Mutating a nanobody against thioredoxin

The target was a thioredoxin from Eubacteriales, one of a family of small redox proteins that exchange disulfide bonds.

Target sequence: MSERIIHATVANFDELVKKDGLCLVDFWANWCGPCKMLAPVIEQYVGENKDITVLKVDVDEEEALARRFGIMSIPTLILFKDGSEVAKDVGYKNLQQLNMFVENNK

Starting nanobody sequence: QVQLVESGGGLVQPGRSLRLSCAASGYIFGIGRMAWYRQAPGKQRELVASIFKSGSTDYADSVKGRFTISRDNGKNTVYLQMNSLKPEDTAVYYCNVLYGQYWGQGTQVTVSS

Structure prediction before any mutation:
């Protein structure tokens, strides 16, 4: 996993999302097929876009984060810019769709 | 996979109580969040209450103070105690686990004088 793809916890989430620039948060779980299909798409996206950090939040291990963001379905992507939430979307995305999600909301 | 069986619905007068149950069976890997949703005729399905494995709960504003969600992790069962029922609580109530992946078939609750 890229150094810019980080497993976030309740303890470190706020610190990690406050960094300058773009931060993409991926809410996922091990039993979630579409989440597992999204993982390699995110790896490719980060490899092609050096100015973004990705936080992965396991909804089963980090119940407080899933609760805080009202996560009712996964995968859910939330885009942060300079520490502020700017977009949220539910469901699998291929690389083109992920590029569009970020570009349209940055 | 996972089967969900709801029970406990019915026709009751306003002000009365019902207790819903939902038993999960099948292949289950430590169910985290469990939830009750409801859908009235002609309306969108809405979250009523959710409960996490830790015991933390969330409620829709319209049911706070009247409904209580609880769970028995040993039986993979989630409950909804519905007190002080109102006509606007009339709906089909659905049990949900695994963040929308599995749903029960629904149980009808009708509150009418």
């Amino acid at each position: 996993m890229s150094e810019r793809i980080i497993h976030a916890t309740v303890a470190n989430f706020d610190e990690l999302v406050k960094k300058d620039g773009l931060c993409l948060v991926d809410f996922w779980a091990n039993w979630c097929g579409p989440c597992k299909m999204l993982a390699p798409v995110i790896e490719q996206y980060v490899g092609e876009n050096k100015d973004i950090t990705v936080l992965k939040v396991d909804v089963d291990e980090e119940e407080a984060l899933a609760r805080r963001f009202g996560i009712m379905s996964i995968p859910t992507l939330i885009l942060f810019k300079d520490g502020s939430e700017v977009a949220k979307d539910v469901g699998y995305k291929n690389l083109q769709q992920l590029n569009m999600f970020v570009e349209n909301n940055k | 996979q996972v089967q969900l069986v709801e029970s406990g619905g019915g026709l009751v007068q306003p002000g009365r109580s019902l207790r819903l149950s939902c038993a999960a069976s099948g292949y289950i890997f430590g169910i985290g969040r469990m939830a009750w949703y409801r859908q009235a005729p002609g309306k969108q399905r809405e979250l009523v209450a959710s409960i996490f494995k830790s015991g933390s709960t969330d409620y829709a504003d319209s049911v706070k103070g009247r409904f209580t969600i609880s769970r028995d992790n040993g039986k993979n069962t989630v409950y909804l105690q519905m007190n002080s029922l109102k006509p606007e609580d009339t709906a089909v109530y659905y049990c949900n686990v695994l963040y929308g992946q599995y749903w029960g078939q629904g149980t009808q609750v009708t509150v009418s004088s």

The target site combined the helical residues Glu63, Ala64, Ala66 and Arg67 with loop residues Asn30, Trp31, Val59, Asp60 and Ile71 through Ile74. Numbering runs sequentially along each chain and follows no antibody scheme. All structures here were predicted, and the binding outcomes were computed from them rather than measured. Each trial mutated the best nanobody so far, the incumbent, and was compared with it.

Trial 1. With Arg33Met/Phe52Tyr, predicted binding got better. In the binder's CDR1 loop, Met33 lay against the target's Met72 as arginine had, perhaps suiting that greasy neighbor better without a charge. In CDR2, Tyr52 kept the ring's contact with the target's Glu63 and Arg67. Binder Ser56 now touched Arg67, while Ser54 lost its side-chain hydrogen bond to Glu63. Neither mutation could be credited alone, and both were carried forward.

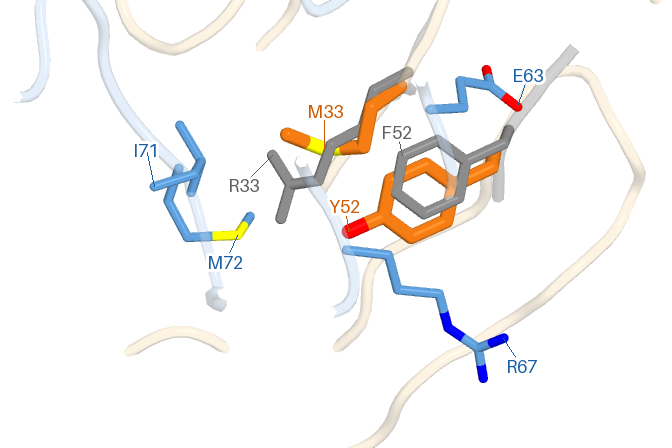
Phe52Tyr and Arg33Met beside target Glu63, Arg67, Ile71 and Met72, with old side chains gray, new ones orange and target residues blue. Here and below, any dashes link polar atoms that lie close in one sampled model; the discussion ignores those that don't recur across predictions.

Trial 2. Ala35Gly/Tyr99Arg gave a far looser predicted binder than the incumbent. Ala35 in CDR1 had only grazed the target's Met72, but Tyr99 in CDR3 had nestled among target Trp31, Val59, Ile71, Met72, Ser73 and Ile74. The variant could not be placed reliably on the target. Trading an aromatic ring for a charge in that largely nonpolar patch seemed the likelier cause.

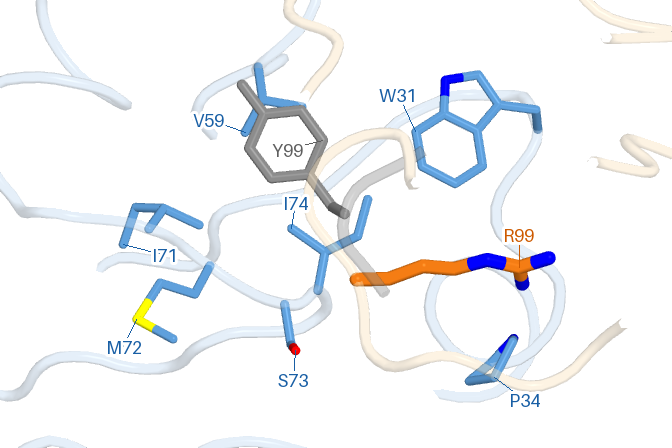
Tyr99Arg with target Trp31, Pro34, Val59 and Ile71 through Ile74.

Trial 3. The computed effect of Ser56Thr/Asp58Phe, both in CDR2, was highly unfavorable. Thr56 still touched the target's Arg67, but Phe58 gave up aspartate's salt bridge to it and found no lasting contact. Binder Thr57 also lost its backbone hydrogen bond to Arg67. Ser54 regained its side-chain bond to target Glu63, apparently too little to offset the weakened hold on the arginine.

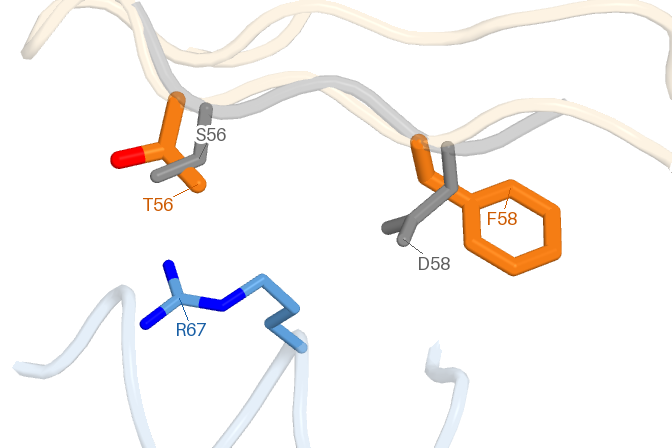
Ser56Thr and Asp58Phe beside target Arg67.

Trial 4. Tyr52Met/Tyr99Asp was predicted to reduce affinity sharply. It removed both the ring lying on the target's Glu63 and Arg67 and the ring in the nonpolar patch, and no dependable binding pose emerged. Aspartate is short and costly to bury, so it was plausibly a poor fit at position 99, though Met52 may have shared the blame.

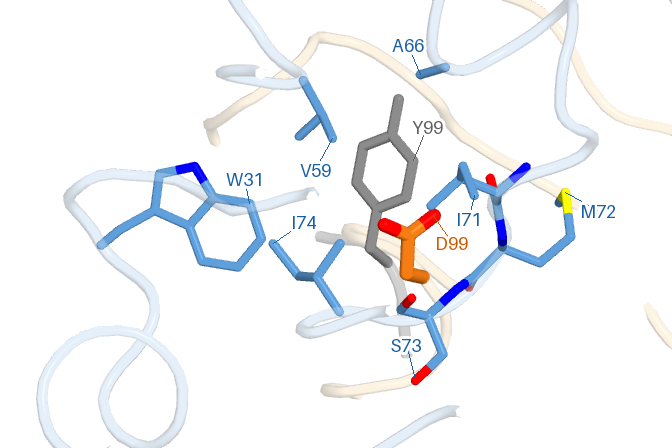
Tyr99Asp, overlaid on the earlier design's pose, with target Trp31, Val59, Ala66 and Ile71 through Ile74.

Trial 5. The predicted effect of Asp58Gly/Leu98Pro was weaker binding. In CDR3, Pro98 still rested on the target's Trp31, as leucine had. Gly58 had no side chain to pair with target Arg67, so the salt bridge vanished, although binder Ser54 again recovered its side-chain bond to Glu63. The lost charge pair offered one explanation, and proline's constraint on the loop another.

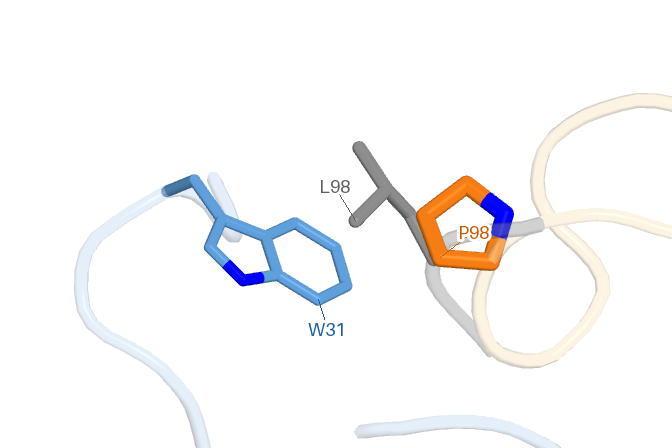
Leu98Pro beside target Trp31.

Trial 6. Versus the incumbent, Asp58Asn/Tyr99Ala was predicted to be a much weaker binder. Asparagine kept aspartate's shape without the charge that had paired with the target's Arg67, and alanine left only a methyl group where tyrosine had reached from target Trp31 to Ile74. The complex became uncertain, perhaps because both sides of the interface were undermined together.

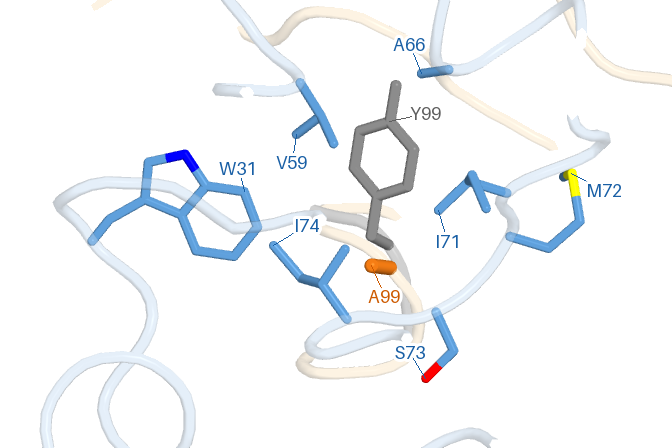
Tyr99Ala, overlaid on the earlier design's pose, with target Trp31, Val59, Ala66 and Ile71 through Ile74.

Trial 7. When it came to Met33Lys/Tyr99Val, modelled binding got far worse, and no convincing pose remained. Lysine returned a positive charge to the position facing the target's Met72. Valine was nonpolar but much shorter than tyrosine, hinting that the patch needed reach and a broad face as well as hydrophobicity, although Lys33 clouded that reading.

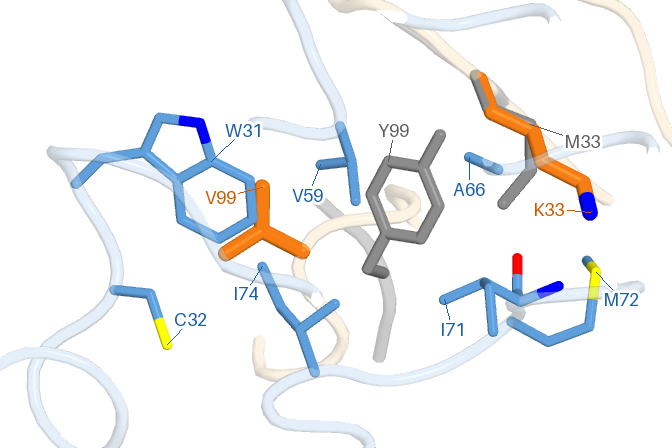
Tyr99Val and Met33Lys, overlaid on the earlier design's pose, with target Trp31, Cys32, Val59, Ala66, Ile71, Met72 and Ile74.

Trial 8. Tyr52Gln/Gly100Leu produced a much looser predicted binder. Tyr52 had leaned on the target's Glu63 and Arg67, while Gly100 in CDR3 had just brushed Met72. The variant's position on the target was unresolved. Glutamine lacked the flat ring, and leucine may have crowded the interface or restricted a loop that relied on glycine's flexibility.

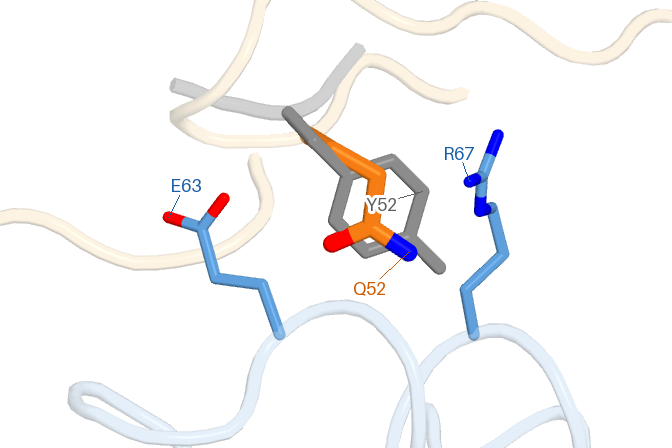
Tyr52Gln beside target Glu63 and Arg67.

Trial 9. Gly32Asn/Ser54Phe was computed to be very unfavorable for binding. Position 32 in CDR1 merely swapped a faint contact with the target's Glu63 for one with Asp60. In CDR2, Phe54 lost serine's backbone hydrogen bond to Glu63 and hardly reached that residue, suggesting that the bulky ring suited this polar spot poorly. A new hydrogen bond from binder Ser56 to target Arg67 did not compensate.

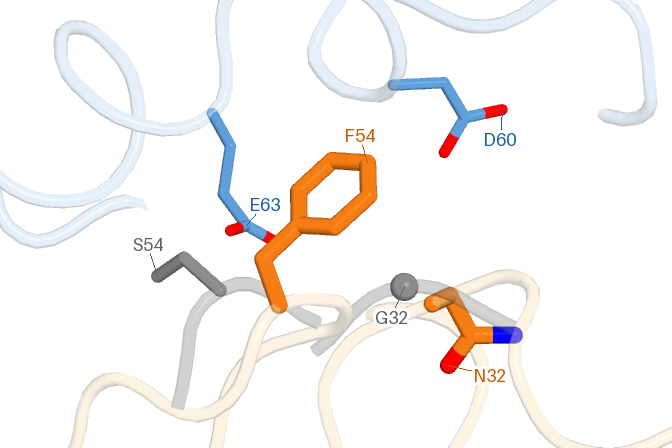
Ser54Phe and Gly32Asn beside target Asp60 and Glu63.

Trial 10. Asn96Gln/Leu98Tyr, both in CDR3, was classed as affinity-enhancing in the predictions. Gln96 just reached the target's Met72, where asparagine had made no stable contact. Tyr98 took over leucine's place against target Trp31, plausibly offering the indole a broader, aromatic partner. The contacts changed too little to settle the cause, but the pair joined the incumbent.

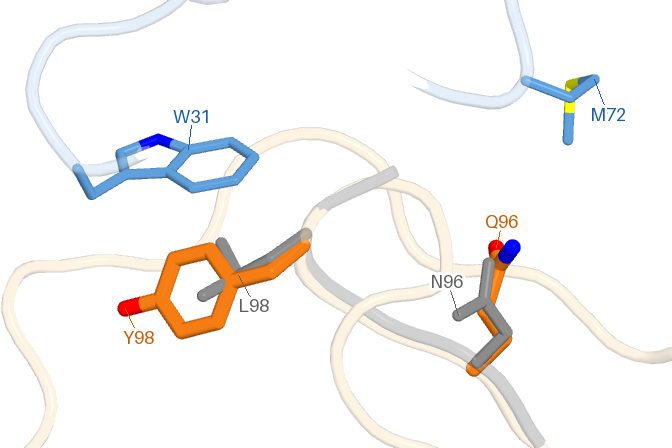
Leu98Tyr and Asn96Gln beside target Trp31 and Met72.

Trial 11. Tyr52Lys/Asp58Asn was expected to make binding much weaker. Both original side chains had lain against the target's Arg67, with Asp58 supplying the salt bridge. The mutations put a positive charge near that arginine and removed its negative partner, which could explain why no trustworthy pose was found.

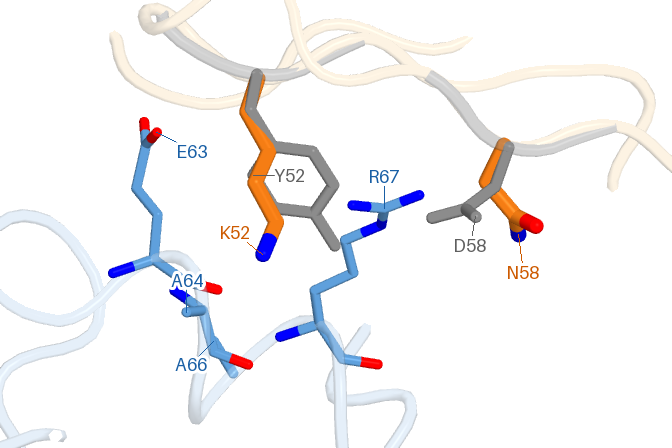
Tyr52Lys and Asp58Asn, overlaid on the earlier design's pose, with target Glu63, Ala64, Ala66 and Arg67.

Trial 12. Next to the incumbent, Tyr52Leu/Tyr98Arg was modelled as a far weaker binder. Leu52 still met the target's Glu63 and Arg67, and Arg98 still met Trp31, but the surrounding CDR2 contacts frayed. Binder Ser54 lost its backbone bond to Glu63, Ser56 left Arg67 and Asp58 lost its salt bridge, with only a new Ser50 hydrogen bond to Arg67 in return. The rings may have helped seat their neighbors.

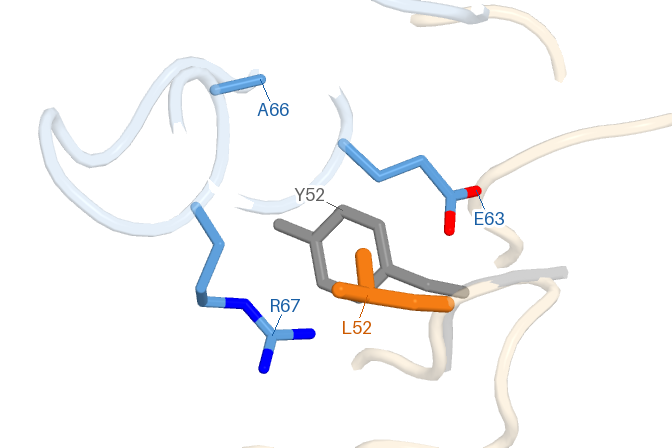
Tyr52Leu beside target Glu63, Ala66 and Arg67.

Trial 13. With Phe29Ile/Tyr98Gly, predicted binding got much worse. Phe29 in CDR1 and Tyr98 had both pressed on the target's Trp31, whereas Ile29 made no consistent contact and Gly98 scarcely reached it. Binder Ser56 also slipped off target Arg67. Tyr99 gained backbone hydrogen bonds with target Ser73 and Ile74, but these apparently could not replace the packing around the tryptophan.

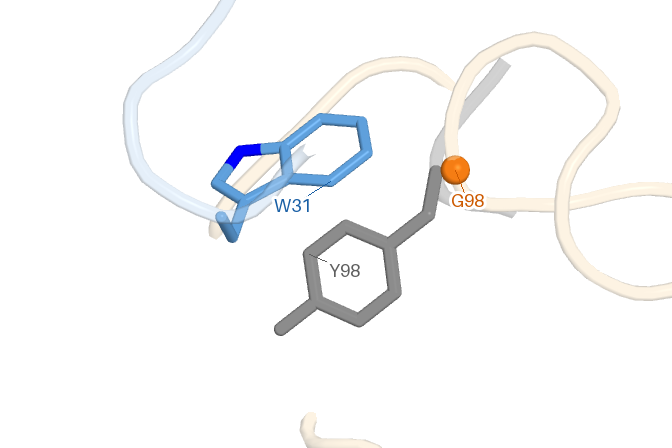
Tyr98Gly beside target Trp31.

Trial 14. Ser56Leu/Gln96Asn yielded a tighter predicted binder than the incumbent. Serine had touched only the target's Arg67, while the larger leucine also covered Ala64, probably adding nonpolar contact along the helix. Restoring Asn96 gave up a marginal contact with target Met72, suggesting that glutamine had been dispensable, though neither change was tested alone. Both were kept.

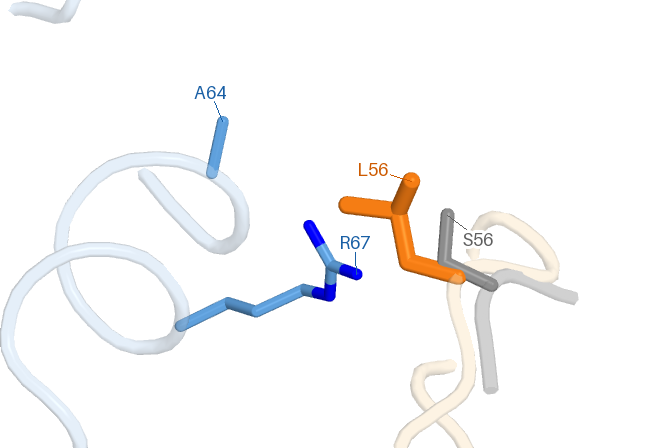
Ser56Leu beside target Ala64 and Arg67.

Trial 15. The modelled effect of Ser54Pro/Tyr99Arg was strongly unfavorable, with no credible pose. Ser54 had been hydrogen bonding to the target's Glu63 through both backbone and side chain, and proline has neither a backbone NH nor a hydroxyl. Arginine again replaced the ring in the nonpolar patch, so either mutation could have been responsible.

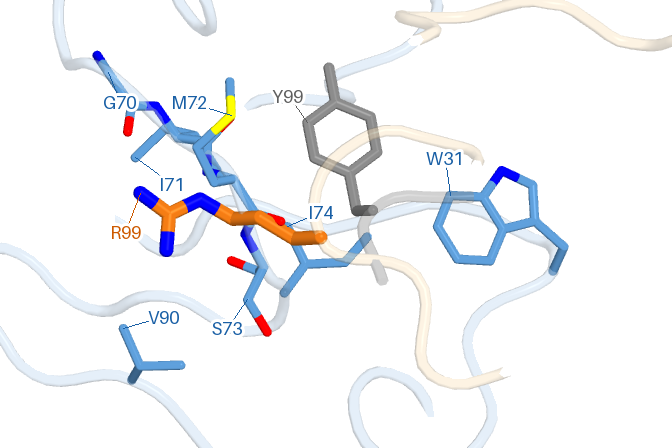
Tyr99Arg, overlaid on the earlier design's pose, with target Trp31, Gly70 through Ile74 and Val90.

Trial 16. Phe29Val/Asp58Glu was predicted to be severely affinity-reducing. Valine removed a ring from the target's Trp31, while glutamate kept the charge facing target Arg67 on a longer side chain. The variant could not be positioned with confidence. The salt bridge may have required aspartate's length, but the loss of Phe29 could equally have been the cause.

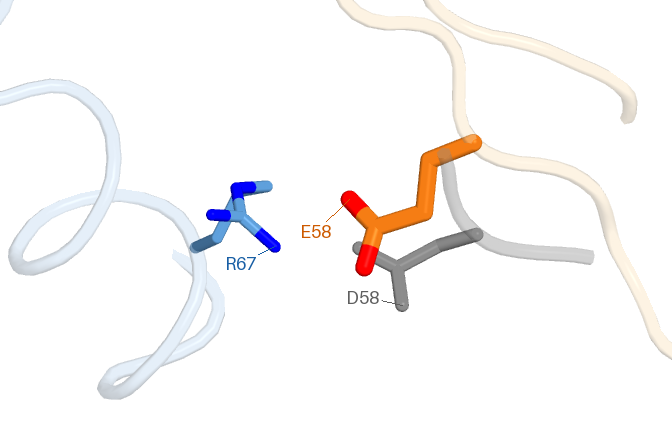
Asp58Glu beside target Arg67.

The best design came from trial 14 and differed from the start by Arg33Met/Phe52Tyr/Ser56Leu/Leu98Tyr. It was predicted to bind far better than the starting nanobody, with a confidently modelled interface.

Final sequence: QVQLVESGGGLVQPGRSLRLSCAASGYIFGIGMMAWYRQAPGKQRELVASIYKSGLTDYADSVKGRFTISRDNGKNTVYLQMNSLKPEDTAVYYCNVYYGQYWGQGTQVTVSS

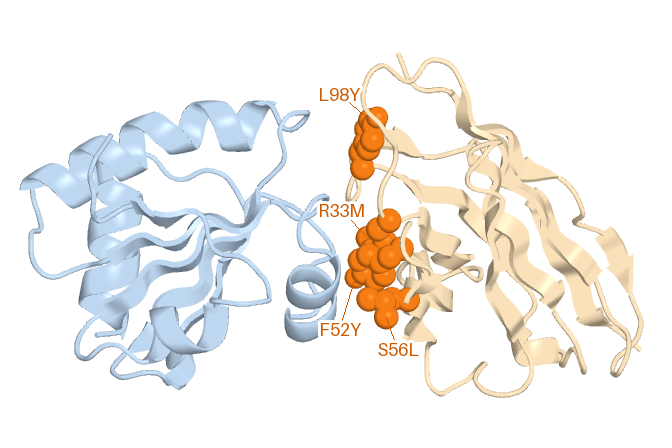
The whole final complex, with the target pale blue, the binder pale orange and side chains that differ from the start as orange spheres.

On the target's loops, the predictions favored aromatic and nonpolar cover. Binder Tyr99 spanned the patch formed by Trp31, Val59 and Ile71 through Ile74. Binder Phe29 and Tyr98 added rings against Trp31, while Met33 and framework Leu47 met the target's Met72.

On the target's helix, they favored a mix of packing and polar contacts from CDR2: an aromatic ring at 52 over Glu63 and Arg67, leucine at 56 over Ala64 and Arg67, and aspartate at 58 for the salt bridge to Arg67. A small serine at 54 hydrogen bonded to Glu63, supported by backbone bonds from binder Lys53 to Glu63 and Thr57 to Arg67.

Because mutations came in pairs, these preferences remained inferences. Still, the predictions argued against charged or small residues at binder position 99, losing the ring at 29, 52 or 98, phenylalanine or proline at 54, and replacing Asp58. They also gave no reason to trade broad packing for an extra hydrogen bond.